# Minibinder variants against a plasmid stabilization system protein

The starting design was an 89-residue minibinder, modelled with two of its helices lying against a mostly helical face of its target, a plasmid stabilization system protein.

Target sequence: MTGYDFHPEARFDLDEIWEFIRADNLDAADRMIAEILSRIRALVPFPGQGHRRPDLTSRPLRFILVREYLIAYAPDEKPLWVVAVMHGRRSPRVMAAILRSREGRA

Starting binder sequence: SSEIEAGLAFWRKPQRKVGKRLRALYYRIIELEFEADDAAAAGDFDRERRLRAEVREVKAIKAAGEREIREIDRPLKFLEEERERERRQ

Predicted structure:
Amino acid sequence: MTGYDFHPEARFDLDEIWEFIRADNLDAADRMIAEILSRIRALVPFPGQGHRRPDLTSRPLRFILVREYLIAYAPDEKPLWVVAVMHGRRSPRVMAAILRSREGRA
Amino acid sequence: SSEIEAGLAFWRKPQRKVGKRLRALYYRIIELEFEADDAAAAGDFDRERRLRAEVREVKAIKAAGEREIREIDRPLKFLEEERERERRQ
């Protein structure tokens, strides 16, 4: 048990990131996913290190940035619950809609 | 052209299938390595050894899939370049 888990749609987010990068560079795709997962794992002992974004959600979610990707997670869940991995240049309205669509587990 | 588009469709199907498998294998490798690190930190060295052996096995399977996707990507790259040439004419 790694101490974190993913909303099913957040796994699809990672799949999409990998596929987008892999088209040009398979090793770069692997490294990006590894960096994202490593950073998420580092949240487990210190889940409060991310920032709140009340402009995106009223839910008790926190956010960290890994390169150009914004990771939304629920710090109070056990295991730590990753809700979304989104490109940081997406509009706040689109990001808010994504987060609303992912309330609850699966 | 319709021939180029048919060729793209032909190769993109196996590309998506192999790509999905490669992603699953890579996620599995990372999760197993995290579990092995946790086992080592807990002093459970038998479990650590088993997990790292599984990582090696999954990496071998992934390497075969990487060769497979390169063989799929080659014709796709050619067809994408041909479509771009047609569009510039």

Binder helix 1 supplied most of the interface. Its L22 and R23 rested against target W18, and R23 also formed salt bridges with target D15 and E19. Further along, binder Y26, Y27, I30 and F34 covered a largely nonpolar stretch that included target L14, I33, A34 and L37, and binder D38 paired with target R41. From helix 2, K62 and D73 formed salt bridges with target D30 and R22 respectively, while E66 lay against target L26 and I69 against target R22.

All structures and binding changes described here were computed, not measured in the lab. Each round made one mutation in the working design, meaning the best variant up to that point, and was judged against it.

## Round 1: D73I

The call for D73I was that predicted binding went sharply down. D73, on binder helix 2, had formed a salt bridge with target R22. With isoleucine there, the binder could not be placed reliably on the target, so there were no new contacts to read. A nonpolar side chain cannot balance arginine's charge, which plausibly accounted for the loss. The mutation was dropped.

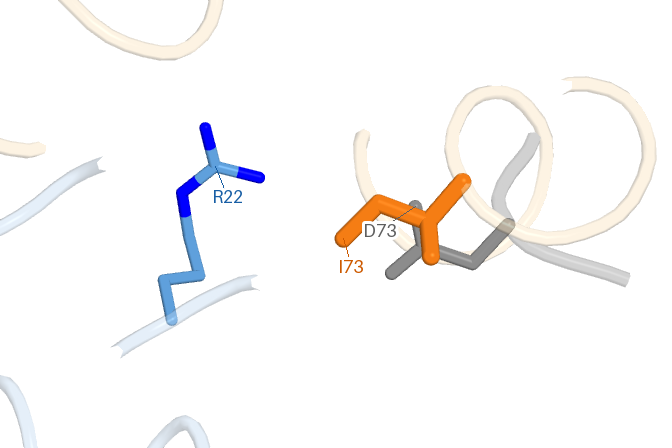
D73I beside target R22, with the old side chain in gray, the new one in orange and the target in blue, as in every close-up. Dashes in these pictures mark polar contacts in a single prediction; the discussion ignores those that don't recur across predictions.

## Round 2: Y27E

The predicted outcome of Y27E was no real change in binding to the target. On binder helix 1, the tyrosine had lain against target L14 and I33 and hydrogen-bonded to target D15. Glutamate instead formed a salt bridge with target R11 and touched target L37. Elsewhere, binder E31 met target T2, and binder Y26 lost its hydrogen bond to the backbone of target D30. The new interactions seemed roughly to repay the old, and the working design kept Y27.

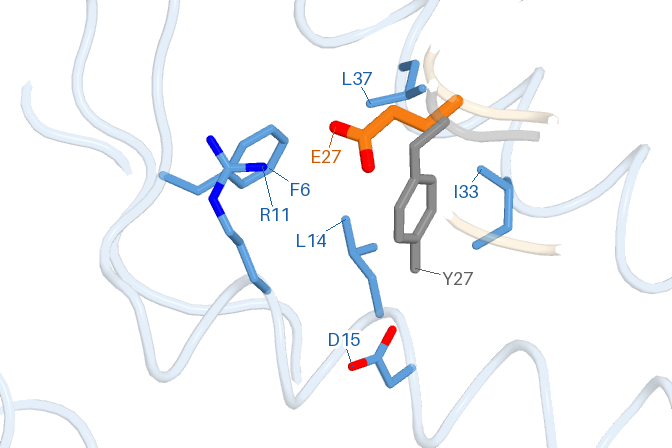
Y27E among target F6, R11, L14, D15, I33 and L37.

## Round 3: R23N

Once the binder acquired R23N, the complex was predicted to be far less stable. The arginine had reached from helix 1 along target W18 and paired with the acidic target residues D15 and E19. The asparagine variant gave no dependable bound arrangement. Being short and neutral, asparagine probably could replace neither the charge pairing nor the long surface that arginine laid against the tryptophan. R23 stayed.

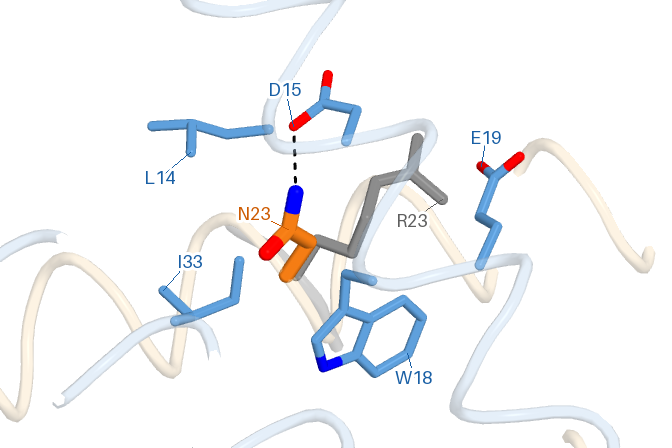
R23N with target D15, W18, E19 and their neighbours.

## Round 4: G19S

For engagement of the target, the computed outcome of G19S was a large improvement. Glycine, on binder helix 1, had only grazed target W18 and E19. Serine hydrogen-bonded to target E19, and binder I30 gained contact with target I33. A small polar side chain apparently made use of space that glycine had left empty, and replacing a flexible glycine may also have steadied the helix. G19S entered the working design.

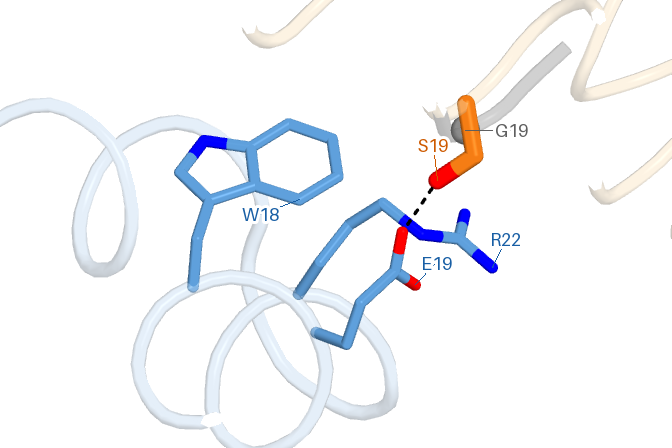
G19S next to target W18, E19 and R22.

## Round 5: S19T

For S19T, the prediction was that binding went steeply down. Threonine retained a hydroxyl, but it lost the hydrogen bond to target E19 and pressed against target W18 and R22 instead. Its extra methyl group may have crowded the site and turned the hydroxyl away. Branching close to the backbone also tends to suit helices poorly. The working design kept S19.

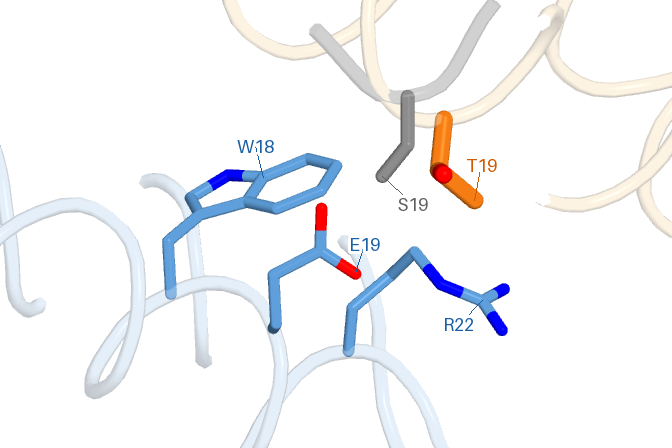
S19T next to target W18, E19 and R22.

## Round 6: E66Q

The modelled outcome of E66Q was a large loss of binding to the target. E66, on binder helix 2, had rested on target L26 with its negative charge close to that of target D30. Glutamine preserved the leucine contact and removed the apparent repulsion, so the contacts did not explain the loss. The mutation was not carried forward.

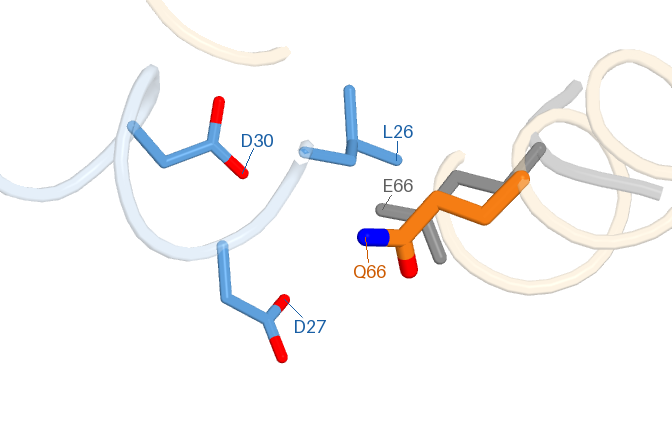
E66Q near target L26, D27 and D30.

## Round 7: E66D

With E66D in the binder, the complex was expected to be more stable. Aspartate, one methylene shorter than glutamate, still lay against target L26, and its charge now sat near target D27 as well as D30. Relief of repulsion was therefore an unlikely cause. The shorter side chain may simply have fitted better beside the leucine, although the contacts did not show how. E66D joined G19S in the working design.

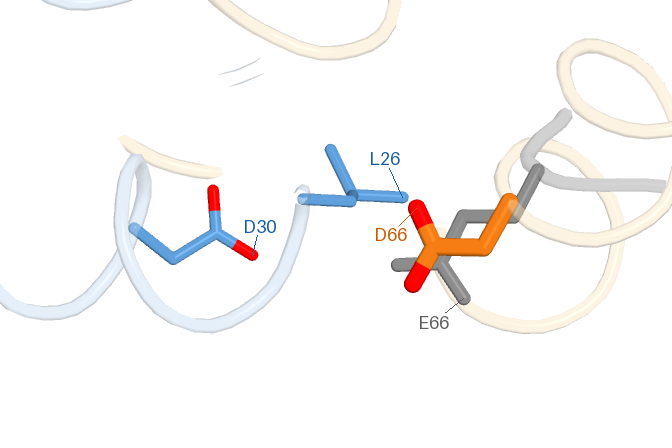
E66D near target L26 and D30.

## Round 8: D38E

The predicted outcome of D38E for engagement of the target was a heavy loss. D38, on binder helix 1, had formed a salt bridge with target R41, whereas glutamate only brushed target M1. Contacts also disappeared along the helix: binder Y27 lost its hydrogen bond to target D15, binder I30 left target I33, and binder F34 left target L37. Since the charge was unchanged, the extra length probably misplaced the carboxylate and disturbed the seating of the helix. D38 was retained.

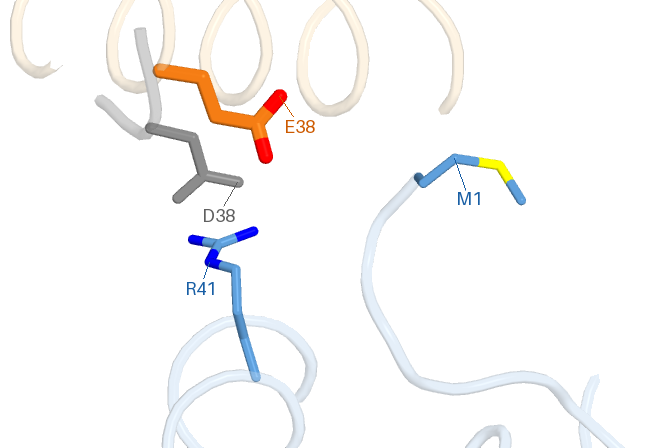
D38E with target M1 and R41.

## Round 9: E3A

The call for E3A was that computed binding stayed flat. This position lay near the start of binder helix 1, and neither glutamate nor alanine made lasting contact with the target. Removing a charge away from the interface appeared to matter little, and the working design was left as it was.

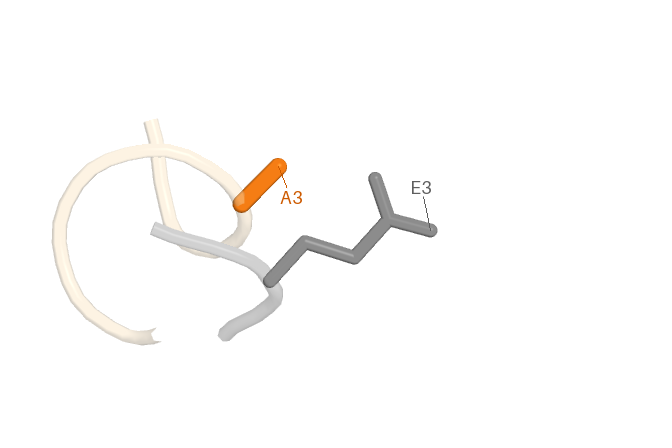
E3A on the binder, with no target residue near enough to be drawn.

## Round 10: Y26R

Y26R resulted in a predicted loss of binding to the target. The tyrosine, on binder helix 1, had covered target D30, I33 and A34 and hydrogen-bonded to the backbone of that aspartate. Arginine touched only target D30 and formed no salt bridge despite the opposite charge. Binder Y27 gained contact with target L37, but this apparently did not make up for the nonpolar contact given up at target I33 and A34. The mutation was set aside.

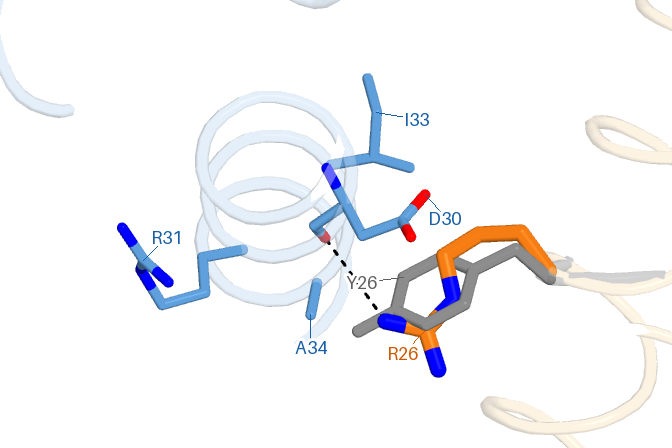
Y26R facing target D30, R31, I33 and A34.

## Round 11: F34Y

When the binder took on F34Y, the modelled complex became much less stable. F34, on helix 1, had lain against target L37 and R41, with a backbone hydrogen bond to the arginine. Tyrosine kept only the packing against target R41. Binder Y27 picked up target L37, while binder I30 lost target I33. The added hydroxyl probably needed more room or more water than the site offered, drawing the ring off the leucine. F34 stayed.

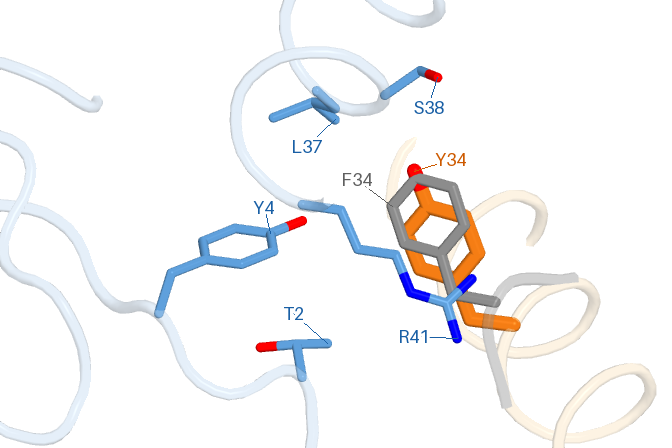
F34Y among target T2, Y4, L37, S38 and R41.

## Round 12: I69Y

For engagement of the target, I69Y brought a large predicted loss. The isoleucine, on binder helix 2, had made only glancing contact with target R22 and L26. Tyrosine lay against target R22 and hydrogen-bonded to it, but the salt bridge from binder D73 to that arginine disappeared. Binder Y26 also lost target I33, while binder S19 and E31 gained contact with target W18 and T2 respectively. The bulky ring may have displaced a charge pair worth more than the new contacts, which would agree with round 1. The working design kept I69.

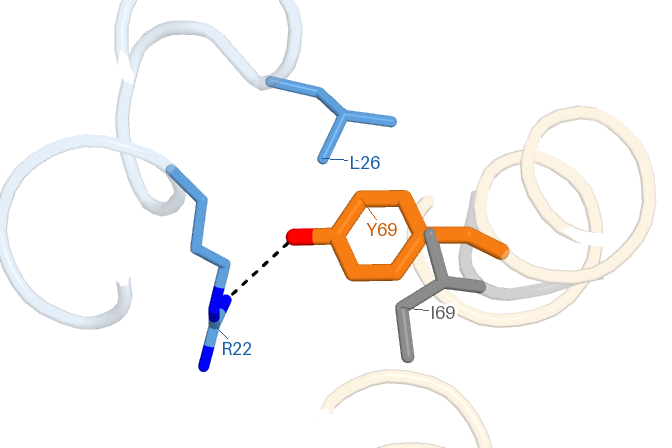
I69Y beside target R22 and L26.

## Round 13: F34E

The prediction for F34E was that binding went far down. Like tyrosine at this helix 1 position, glutamate stayed against target R41 but lost target L37 and the backbone hydrogen bond, and no salt bridge formed. Binder I30 came away from target I33 and A34, and binder Y27 lost its hydrogen bond to target D15 while gaining contact with target L37. Together the two substitutions suggested that the site favored a wholly nonpolar side chain, despite the arginine beside it. F34 was again retained.

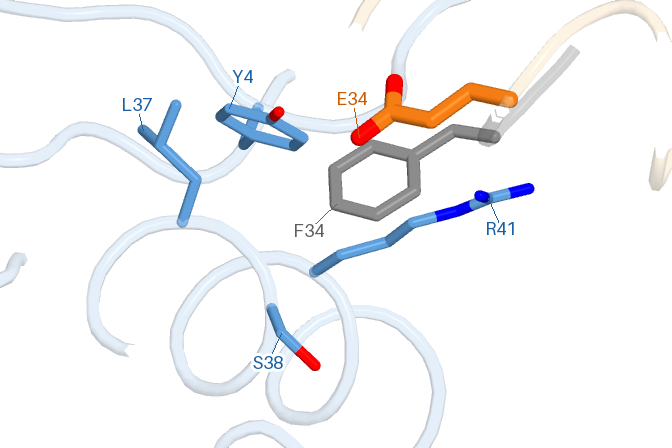
F34E among target Y4, L37, S38 and R41.

## Round 14: Y26L

The computed outcome of Y26L was a gain in binding to the target. Leucine, on binder helix 1, held on to target D30 and I33 while giving up the tyrosine's contact with target A34 and its hydrogen bond to the target backbone. Those interactions therefore looked dispensable. Arginine had also lost target I33, so a compact hydrophobic group against that isoleucine was plausibly what counted. Y26L was added to the working design.

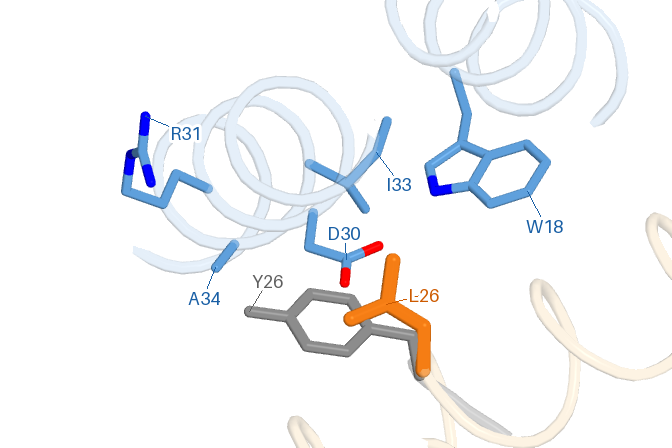
Y26L with target W18, D30, R31, I33 and A34.

## Round 15: E31A

With E31A, the complex was predicted to be about as stable as before. E31, on binder helix 1, had only skimmed target M1, and alanine made no persistent contact. So marginal an interaction with the end of the target chain probably contributed little. The mutation was not adopted.

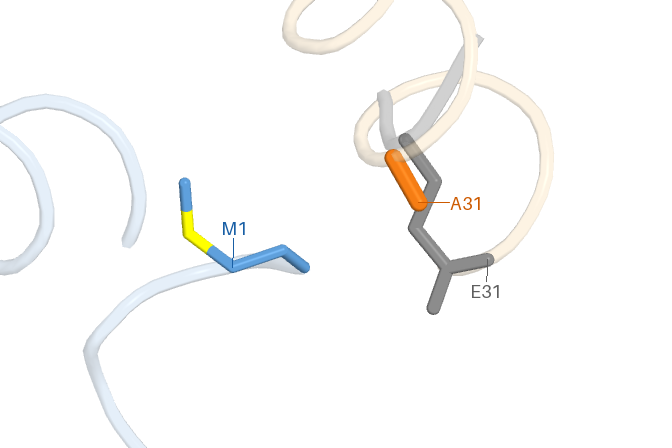
E31A near target M1.

## Round 16: V18L

The modelled outcome of V18L for engagement of the target was essentially no change. Although this helix 1 position adjoined binder S19, neither valine nor leucine stayed in touch with the target. Consecutive residues in a helix point in different directions, which likely explained why one was sensitive and its neighbour tolerant. V18 remained.

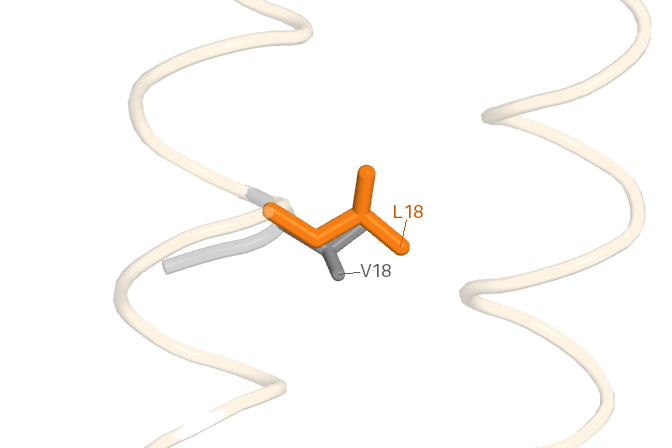
V18L on the binder, with no target residue close enough to appear.

## Round 17: D66N

The call for D66N was that predicted binding held level. On binder helix 2, asparagine kept the contact with target L26 and removed the negative charge near target D27 and D30. The two shorter side chains thus performed alike, and both longer ones had fared worse than aspartate. Length seemed a better guide than charge, though it did not explain why glutamine fell so far below glutamate. The working design kept D66.

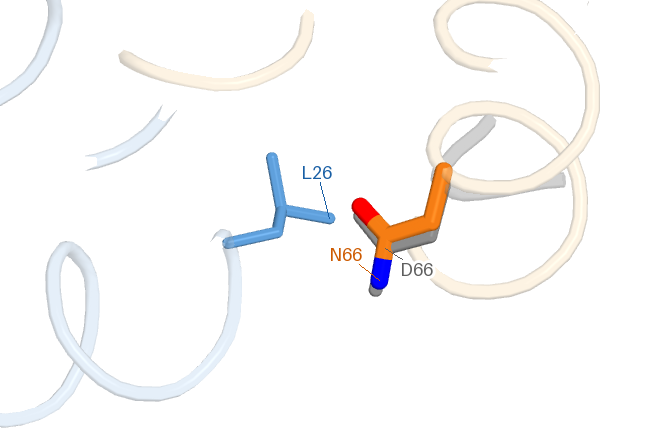
D66N beside target L26.

## Round 18: I69V

I69V produced no real change in computed binding to the target. In this working design the isoleucine, on helix 2, rested against target R22, whereas the smaller valine only just reached target R22 and L26. Binder R70 gained a salt bridge with target D27, and binder S19 exchanged its hydrogen bond to target E19 for contact with target W18. These shifts may have cancelled out, and they hinted that serine's benefit did not rest on that hydrogen bond alone. I69 stayed.

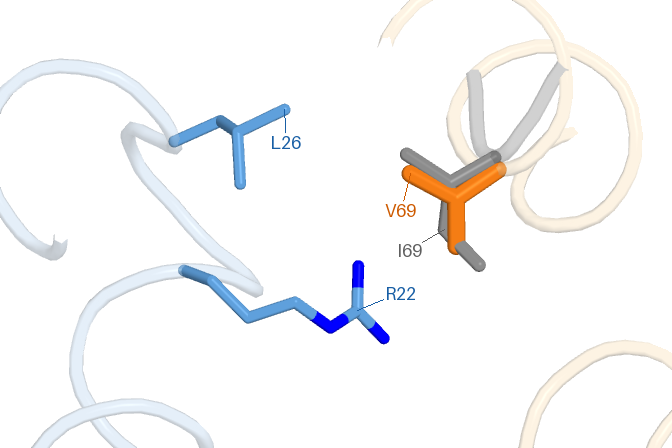
I69V beside target R22 and L26.

## The final design

The best design overall carried G19S, E66D and Y26L. It was predicted to bind far better than the starting design, and its interface was modelled with confidence.

Final binder sequence: SSEIEAGLAFWRKPQRKVSKRLRALLYRIIELEFEADDAAAAGDFDRERRLRAEVREVKAIKAAGDREIREIDRPLKFLEEERERERRQ

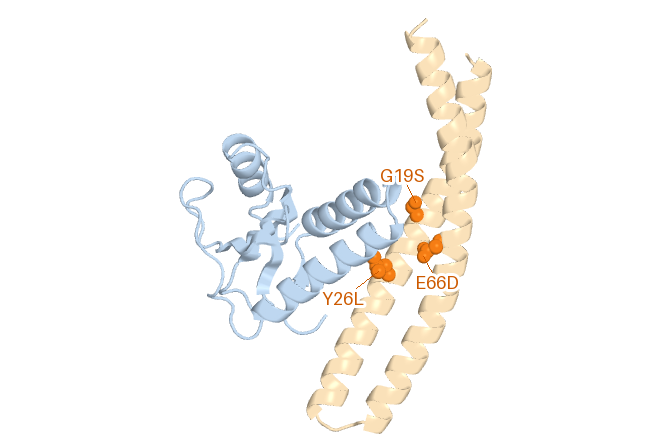
The whole final complex, with the target in pale blue, the binder in pale orange and the side chains that differ from the start as orange spheres.

## What the target wanted from a binder

The predictions favored a nonpolar strip on binder helix 1, with L26, I30 and F34 covering target I33, A34 and L37. At binder position 26, leucine did better than tyrosine and arginine did worse. At position 34, phenylalanine was strongly preferred to either polar replacement. Binder Y27 also lay along this strip but tolerated glutamate, which found other partners.

Around the strip, the predictions favored charge pairs of suitable reach: binder R23 with target D15 and E19, binder D38 with target R41, and binder D73 with target R22. Short polar side chains did best at two other binder positions, serine at 19 and aspartate or asparagine at 66, while position 69 accepted isoleucine or valine. Binder L22, I30 and K62 made contacts in the final model but were never mutated, so their importance went untested. The mutations at binder positions 3, 18 and 31 made little predicted difference.

The predictions argued against removing the charges at binder positions 23 and 73, lengthening the acid at 38, placing glutamine at 66, or adding bulk beyond serine at 19 or isoleucine at 69. They also disfavored trading nonpolar contact at 26 or 34 for a charge, even where the target offered an opposite charge close by.